# Design review: a minibinder for Mycobacteriaceae DoxX

The target is the DoxX protein from Mycobacteriaceae.

Target sequence: MKSKLKPSERWALFGGLALTVSGVAHLVCPPAFEPVNRLAFKDNIRAHVLINGSIEAALGLALLNSRTRRPALAATLAYLTYFNASLLHRQRALAN

Starting binder: NEEEKEIAKFILSFYLFLNYIVKKMIIYEFPDDGGNEELVEAAAALLELMMAVQEATEERVEQQ

All structures and binding outcomes here are computed by a model, not measured.

## Step 1: M50I

Against the starting design, M50I likely ties on predicted binding. On binder helix 2, M50 rests against target L80 and N84, while the shorter, branched isoleucine only grazes N84. Binder A8 and L12 also leave target V36, and binder R60 reaches target L94. The methionine's contacts seem dispensable here, and the starting design remains the current lead.

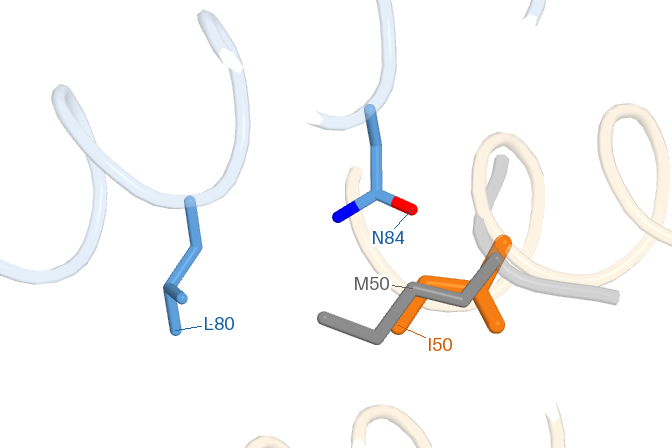
M50I beside target L80 and N84, with the old side chain gray, the new one orange and target residues blue. Throughout, dashed lines are the polar contacts of just the one model drawn; the text counts only contacts that most of the models share.

## Step 2: E29D

The E29D form is predicted to grip the target less tightly. At the end of binder helix 1, E29 forms salt bridges with target R69 and R70, makes a backbone hydrogen bond to R70 and lies against L73. Aspartate touches only target S8. It keeps the charge but is one carbon shorter, which suggests that reach matters. The change is dropped.

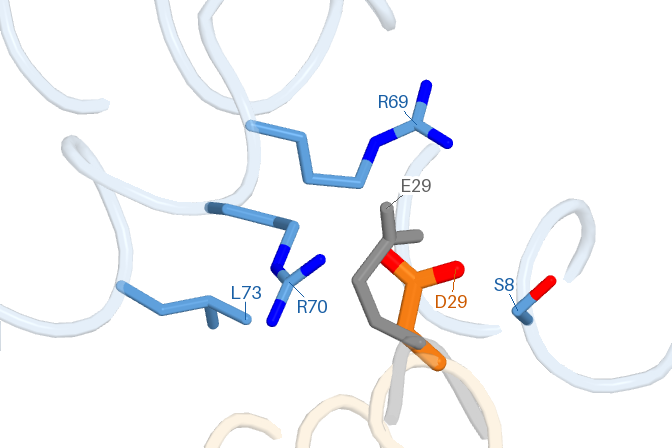
E29D with target S8, R69, R70 and L73.

## Step 3: Y28H

Predicted affinity after Y28H is about the same. Near the end of binder helix 1, both side chains sit against target P7, S8 and W11, so the smaller, more polar ring appears to cover this patch adequately. The current lead keeps Y28.

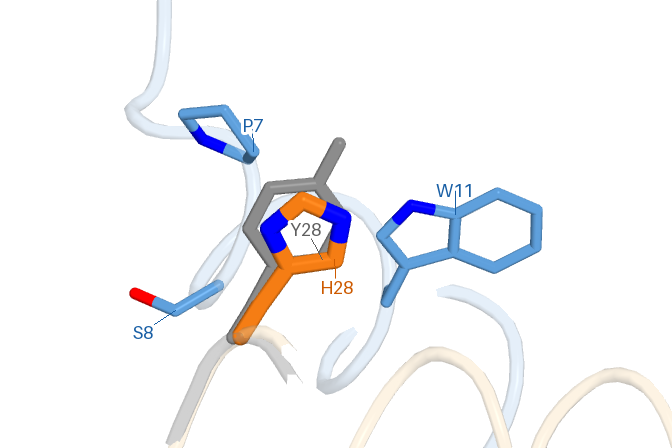
Y28H with target P7, S8 and W11.

## Step 4: L18E

Introducing L18E is expected to raise binding. In the middle of binder helix 1, leucine touches target L19. Glutamate keeps that contact and adds a hydrogen bond to target S22. Nearby, binder Y15 switches its hydrogen bond from target E56 to H26 and gains contact with target V36.

The new carboxylate lies close to target E56, a like charge, but the rearranged polar contacts plausibly outweigh any repulsion. The L18E design becomes the current lead.

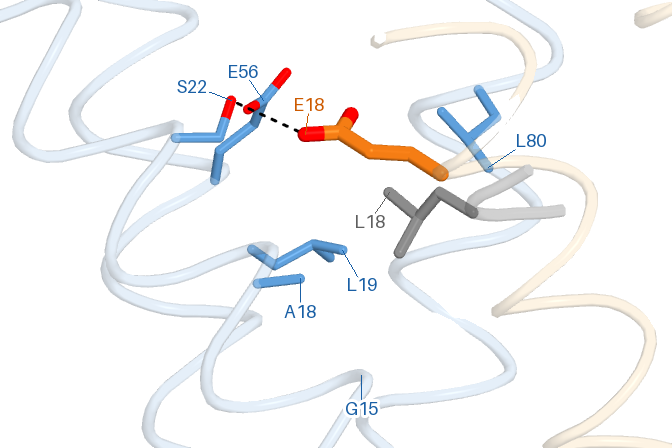
L18E with target residues including L19, S22 and E56.

## Step 5: M25D

The modelled outcome of M25D is a large loss of target engagement. On binder helix 1, M25 nestles among target W11, A12, G15, L63 and L73. With aspartate, the binder cannot be placed reliably, so there are no new contacts to compare. Burying a short, charged side chain in this nonpolar pocket is probably costly. M25 stays.

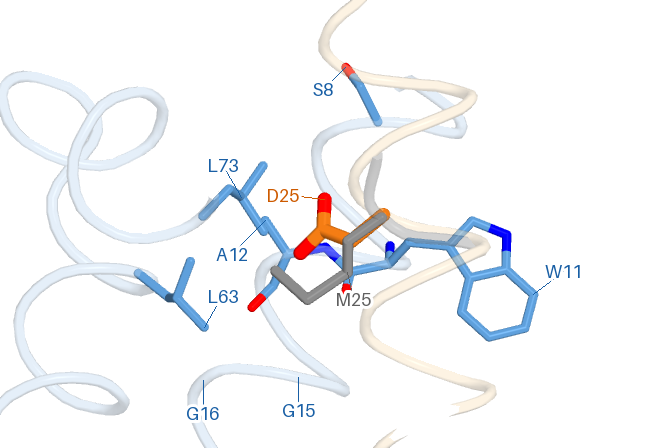
M25D with target residues including W11, A12, G15, L63 and L73.

## Step 6: Y15Q

Against the current lead, Y15Q likely loses heavily on predicted binding. On binder helix 1, Y15 hydrogen-bonds to target H26 and leans on V36 and F83. Glutamine keeps only F83 and bonds to target N84 instead, while binder E18 loses target L19 and S22. The tyrosine may therefore both fill its own site and help seat its neighbour. The change is rejected.

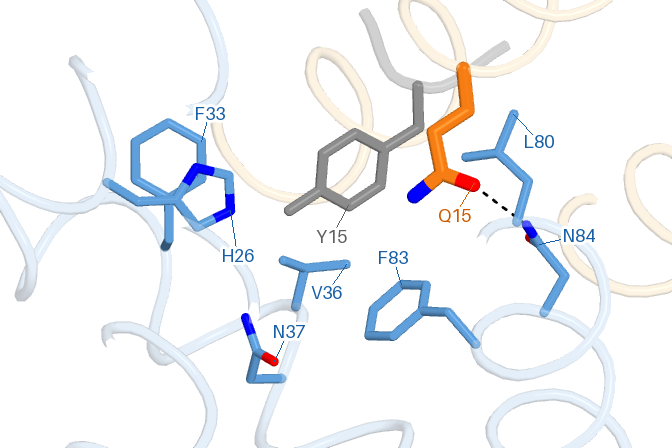
Y15Q with target residues including H26, V36, F83 and N84.

## Step 7: E18S

The E18S form is predicted to hold the target far less tightly. Where binder E18 reaches target L19 and S22, serine makes no lasting contact. The binder shifts: its E4 leaves target P35 and R38, and its I7 settles against target P35, V36 and L39. Serine removes the like-charge pairing but is apparently too short to anchor this site. E18 is kept.

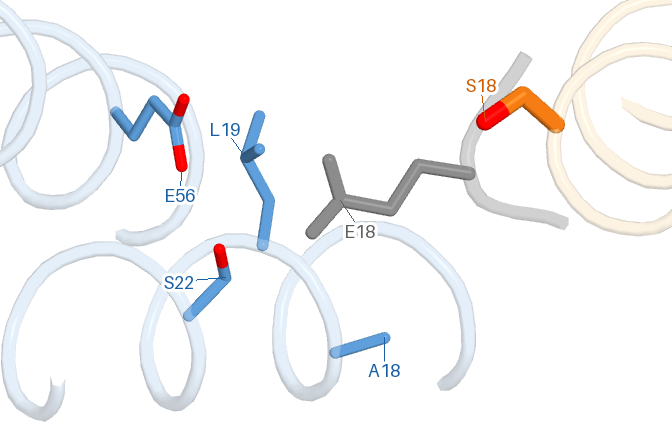
E18S with target A18, L19, S22 and E56.

## Step 8: T57Q

Computed affinity after T57Q is sharply reduced. Late in binder helix 2, T57 fits against target L87 and Q91. Glutamine gains a hydrogen bond to Q91 but gives up L87, and binder L46 and L47 both lose target L77. The new bond seems a poor trade for nonpolar packing along the helix. T57 stays.

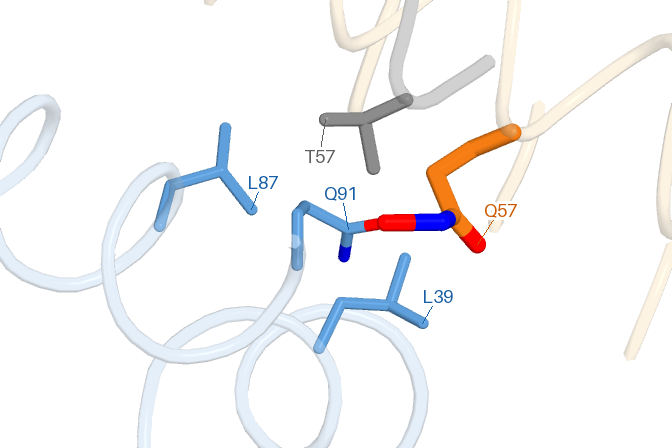
T57Q with target L39, L87 and Q91.

## Step 9: A8W

Introducing A8W is expected to lower binding greatly. Early in binder helix 1, A8 sits against target P35 and V36, whereas tryptophan meets target V36 and L39. Binder E4 loses target P35 and its salt bridge to R38. The bulky ring probably displaces this end of the helix, and gains elsewhere, including a hydrogen bond from binder N19 to target N84, do not compensate. The change is dropped.

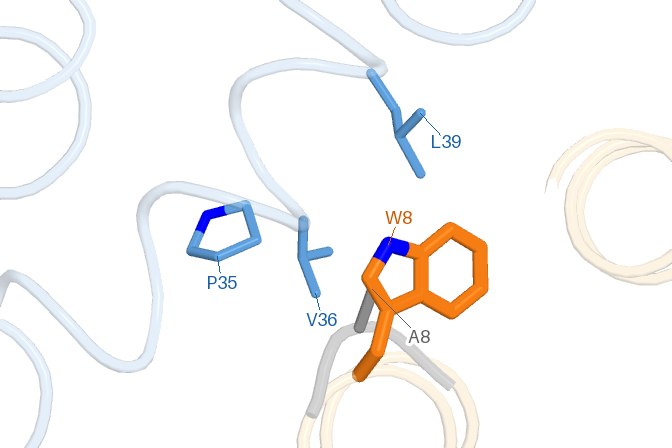
A8W with target P35, V36 and L39.

## Step 10: V22T

The predicted outcome of V22T is essentially unchanged engagement. On binder helix 1, valine touches target T76 and L80, while threonine retains only L80. Their similar branched shapes may explain why the hydroxyl is tolerated. The current lead keeps V22.

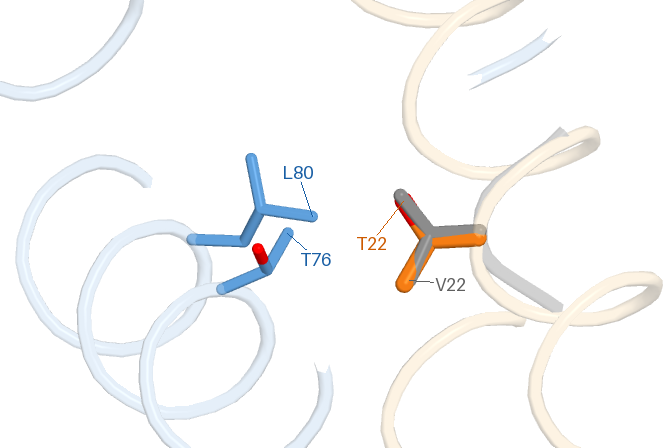
V22T with target T76 and L80.

## Step 11: E29M

Against the current lead, E29M likely loses by a wide margin on predicted binding. Binder E29 holds target R70 through a salt bridge and a backbone hydrogen bond, and also touches L73. Methionine yields no trustworthy model of the complex. Together with E29D, this suggests that the site needs both length and negative charge. E29 stays.

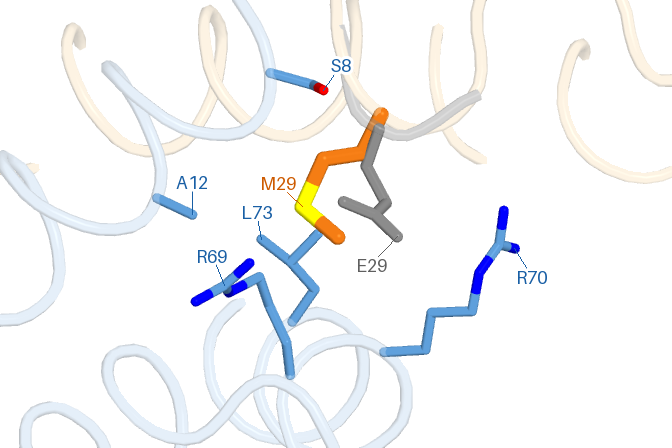
E29M with target residues including R69, R70 and L73.

## Step 12: M25I

The M25I form is modelled as gripping the target much more weakly. Isoleucine keeps target W11, A12 and L73 but misses G15 and L63, which methionine reaches. Farther away, binder A8 loses target P35 and V36, and binder E4 loses its salt bridge. Hydrophobicity alone seems insufficient in a pocket that may need a long, flexible chain. The change is rejected.

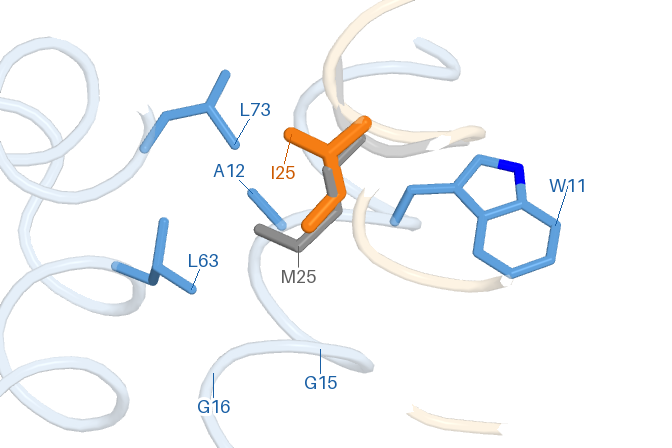
M25I with target W11, A12, G15, G16, L63 and L73.

## Step 13: K24V

Predicted affinity after K24V is reduced. Both side chains touch target W11 from binder helix 1, and binder R60 even gains a hydrogen bond to target Q91, so the contacts do not explain the loss. Lysine's long chain and positive charge may simply suit the aromatic ring better. K24 is kept.

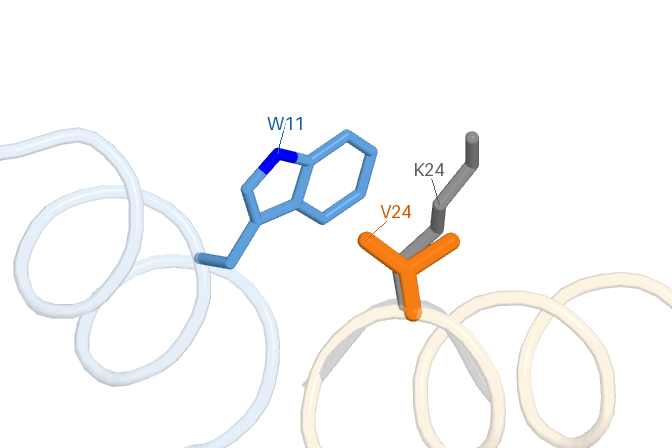
K24V with target W11.

## Step 14: V53I

Introducing V53I is expected to strengthen binding. On binder helix 2, both residues lie against target L87 and L88, and the only difference elsewhere is that binder A8 loses target V36. No new partner accounts for the gain, though the extra carbon may fit the two leucines more snugly. V53I joins L18E in the current lead.

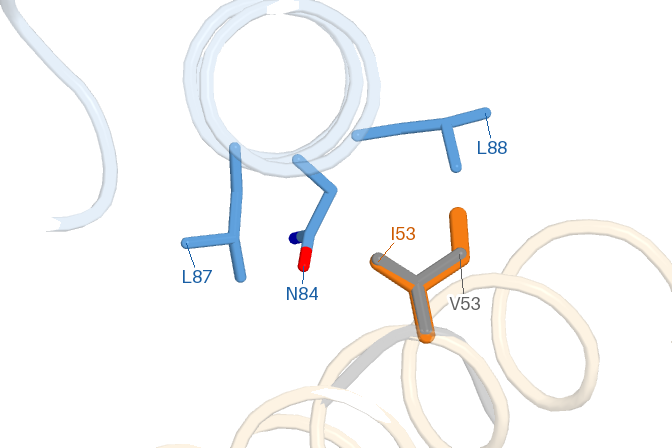
V53I with target N84, L87 and L88.

## Step 15: V61Y

The computed outcome of V61Y is a loss of engagement. Near the end of binder helix 2, valine rests on target L39, which tyrosine hardly reaches. Helix 1 picks up contacts, but binder L47 loses target L77 and binder M50 loses target L80 and T81. The large ring may disturb how helix 2 sits. V61 stays.

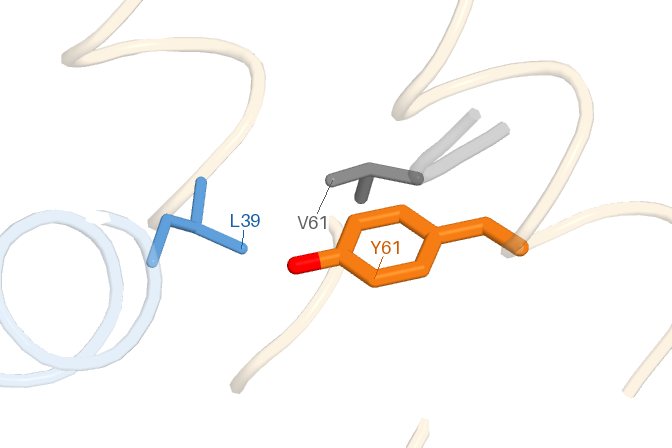
V61Y with target L39.

## Step 16: T57V

Against the current lead, T57V likely ties on predicted binding. Valine replaces threonine's hydroxyl with a methyl group and keeps both target L87 and Q91. Read alongside T57Q, this suggests that a compact, branched shape matters more here than hydrogen bonding. The change is not carried forward.

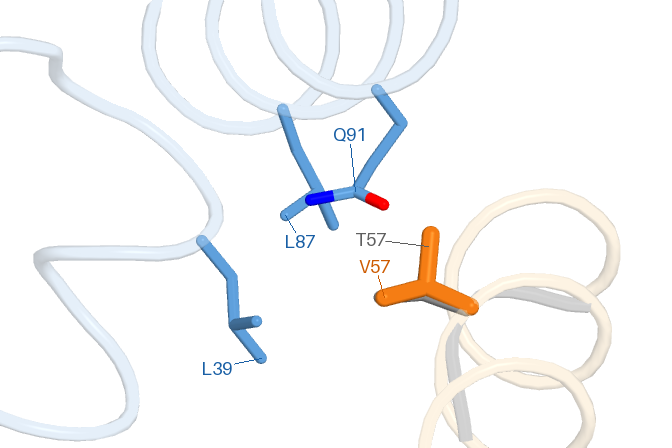
T57V with target L39, L87 and Q91.

## The design with L18E and V53I

The best design overall carries L18E and V53I. It is predicted to bind far better than the starting design, and its interface is modelled with confidence.

Final binder: NEEEKEIAKFILSFYLFENYIVKKMIIYEFPDDGGNEELVEAAAALLELMMAIQEATEERVEQQ

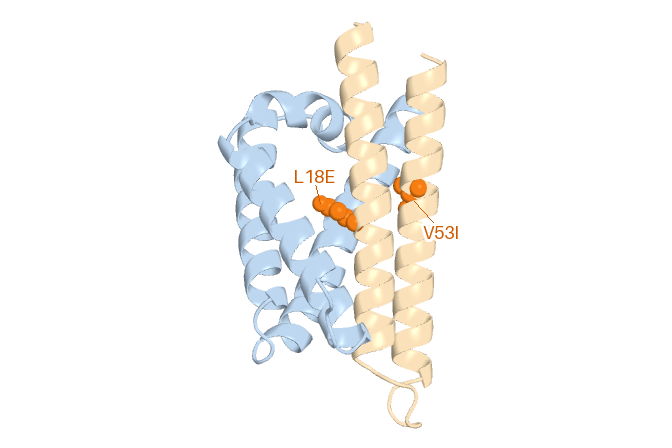
The whole final complex, with the target pale blue, the binder pale orange and the L18E and V53I side chains as orange spheres.

## What DoxX wants from a binder

The predictions favor an interface anchored along binder helix 1. Position 15 suits tyrosine, whose ring meets target V36 and F83 while it hydrogen-bonds to H26. Position 18 does best with glutamate, long enough to touch target L19 and bond to S22. Position 25 prefers flexible, nonpolar methionine in the pocket around target W11, L63 and L73, and position 29 prefers glutamate facing target R70. Small alanine at position 8 and lysine at 24 each fare better than the one alternative tried.

On binder helix 2, the predictions favor modest, branched side chains: isoleucine at 53 against target L87 and L88, threonine or valine at 57, and valine at 61 against target L39. Binder positions 22, 28 and 50 each tolerate the one substitution tried, with no predicted gain.

The results argue against bulky rings at binder positions 8 and 61, shorter side chains at 18 and 29, charge or branching at 25, and removing the charge at 29. They also discourage trading nonpolar packing for a new hydrogen bond, since glutamine gains one at both 15 and 57 yet is predicted to bind far more weakly.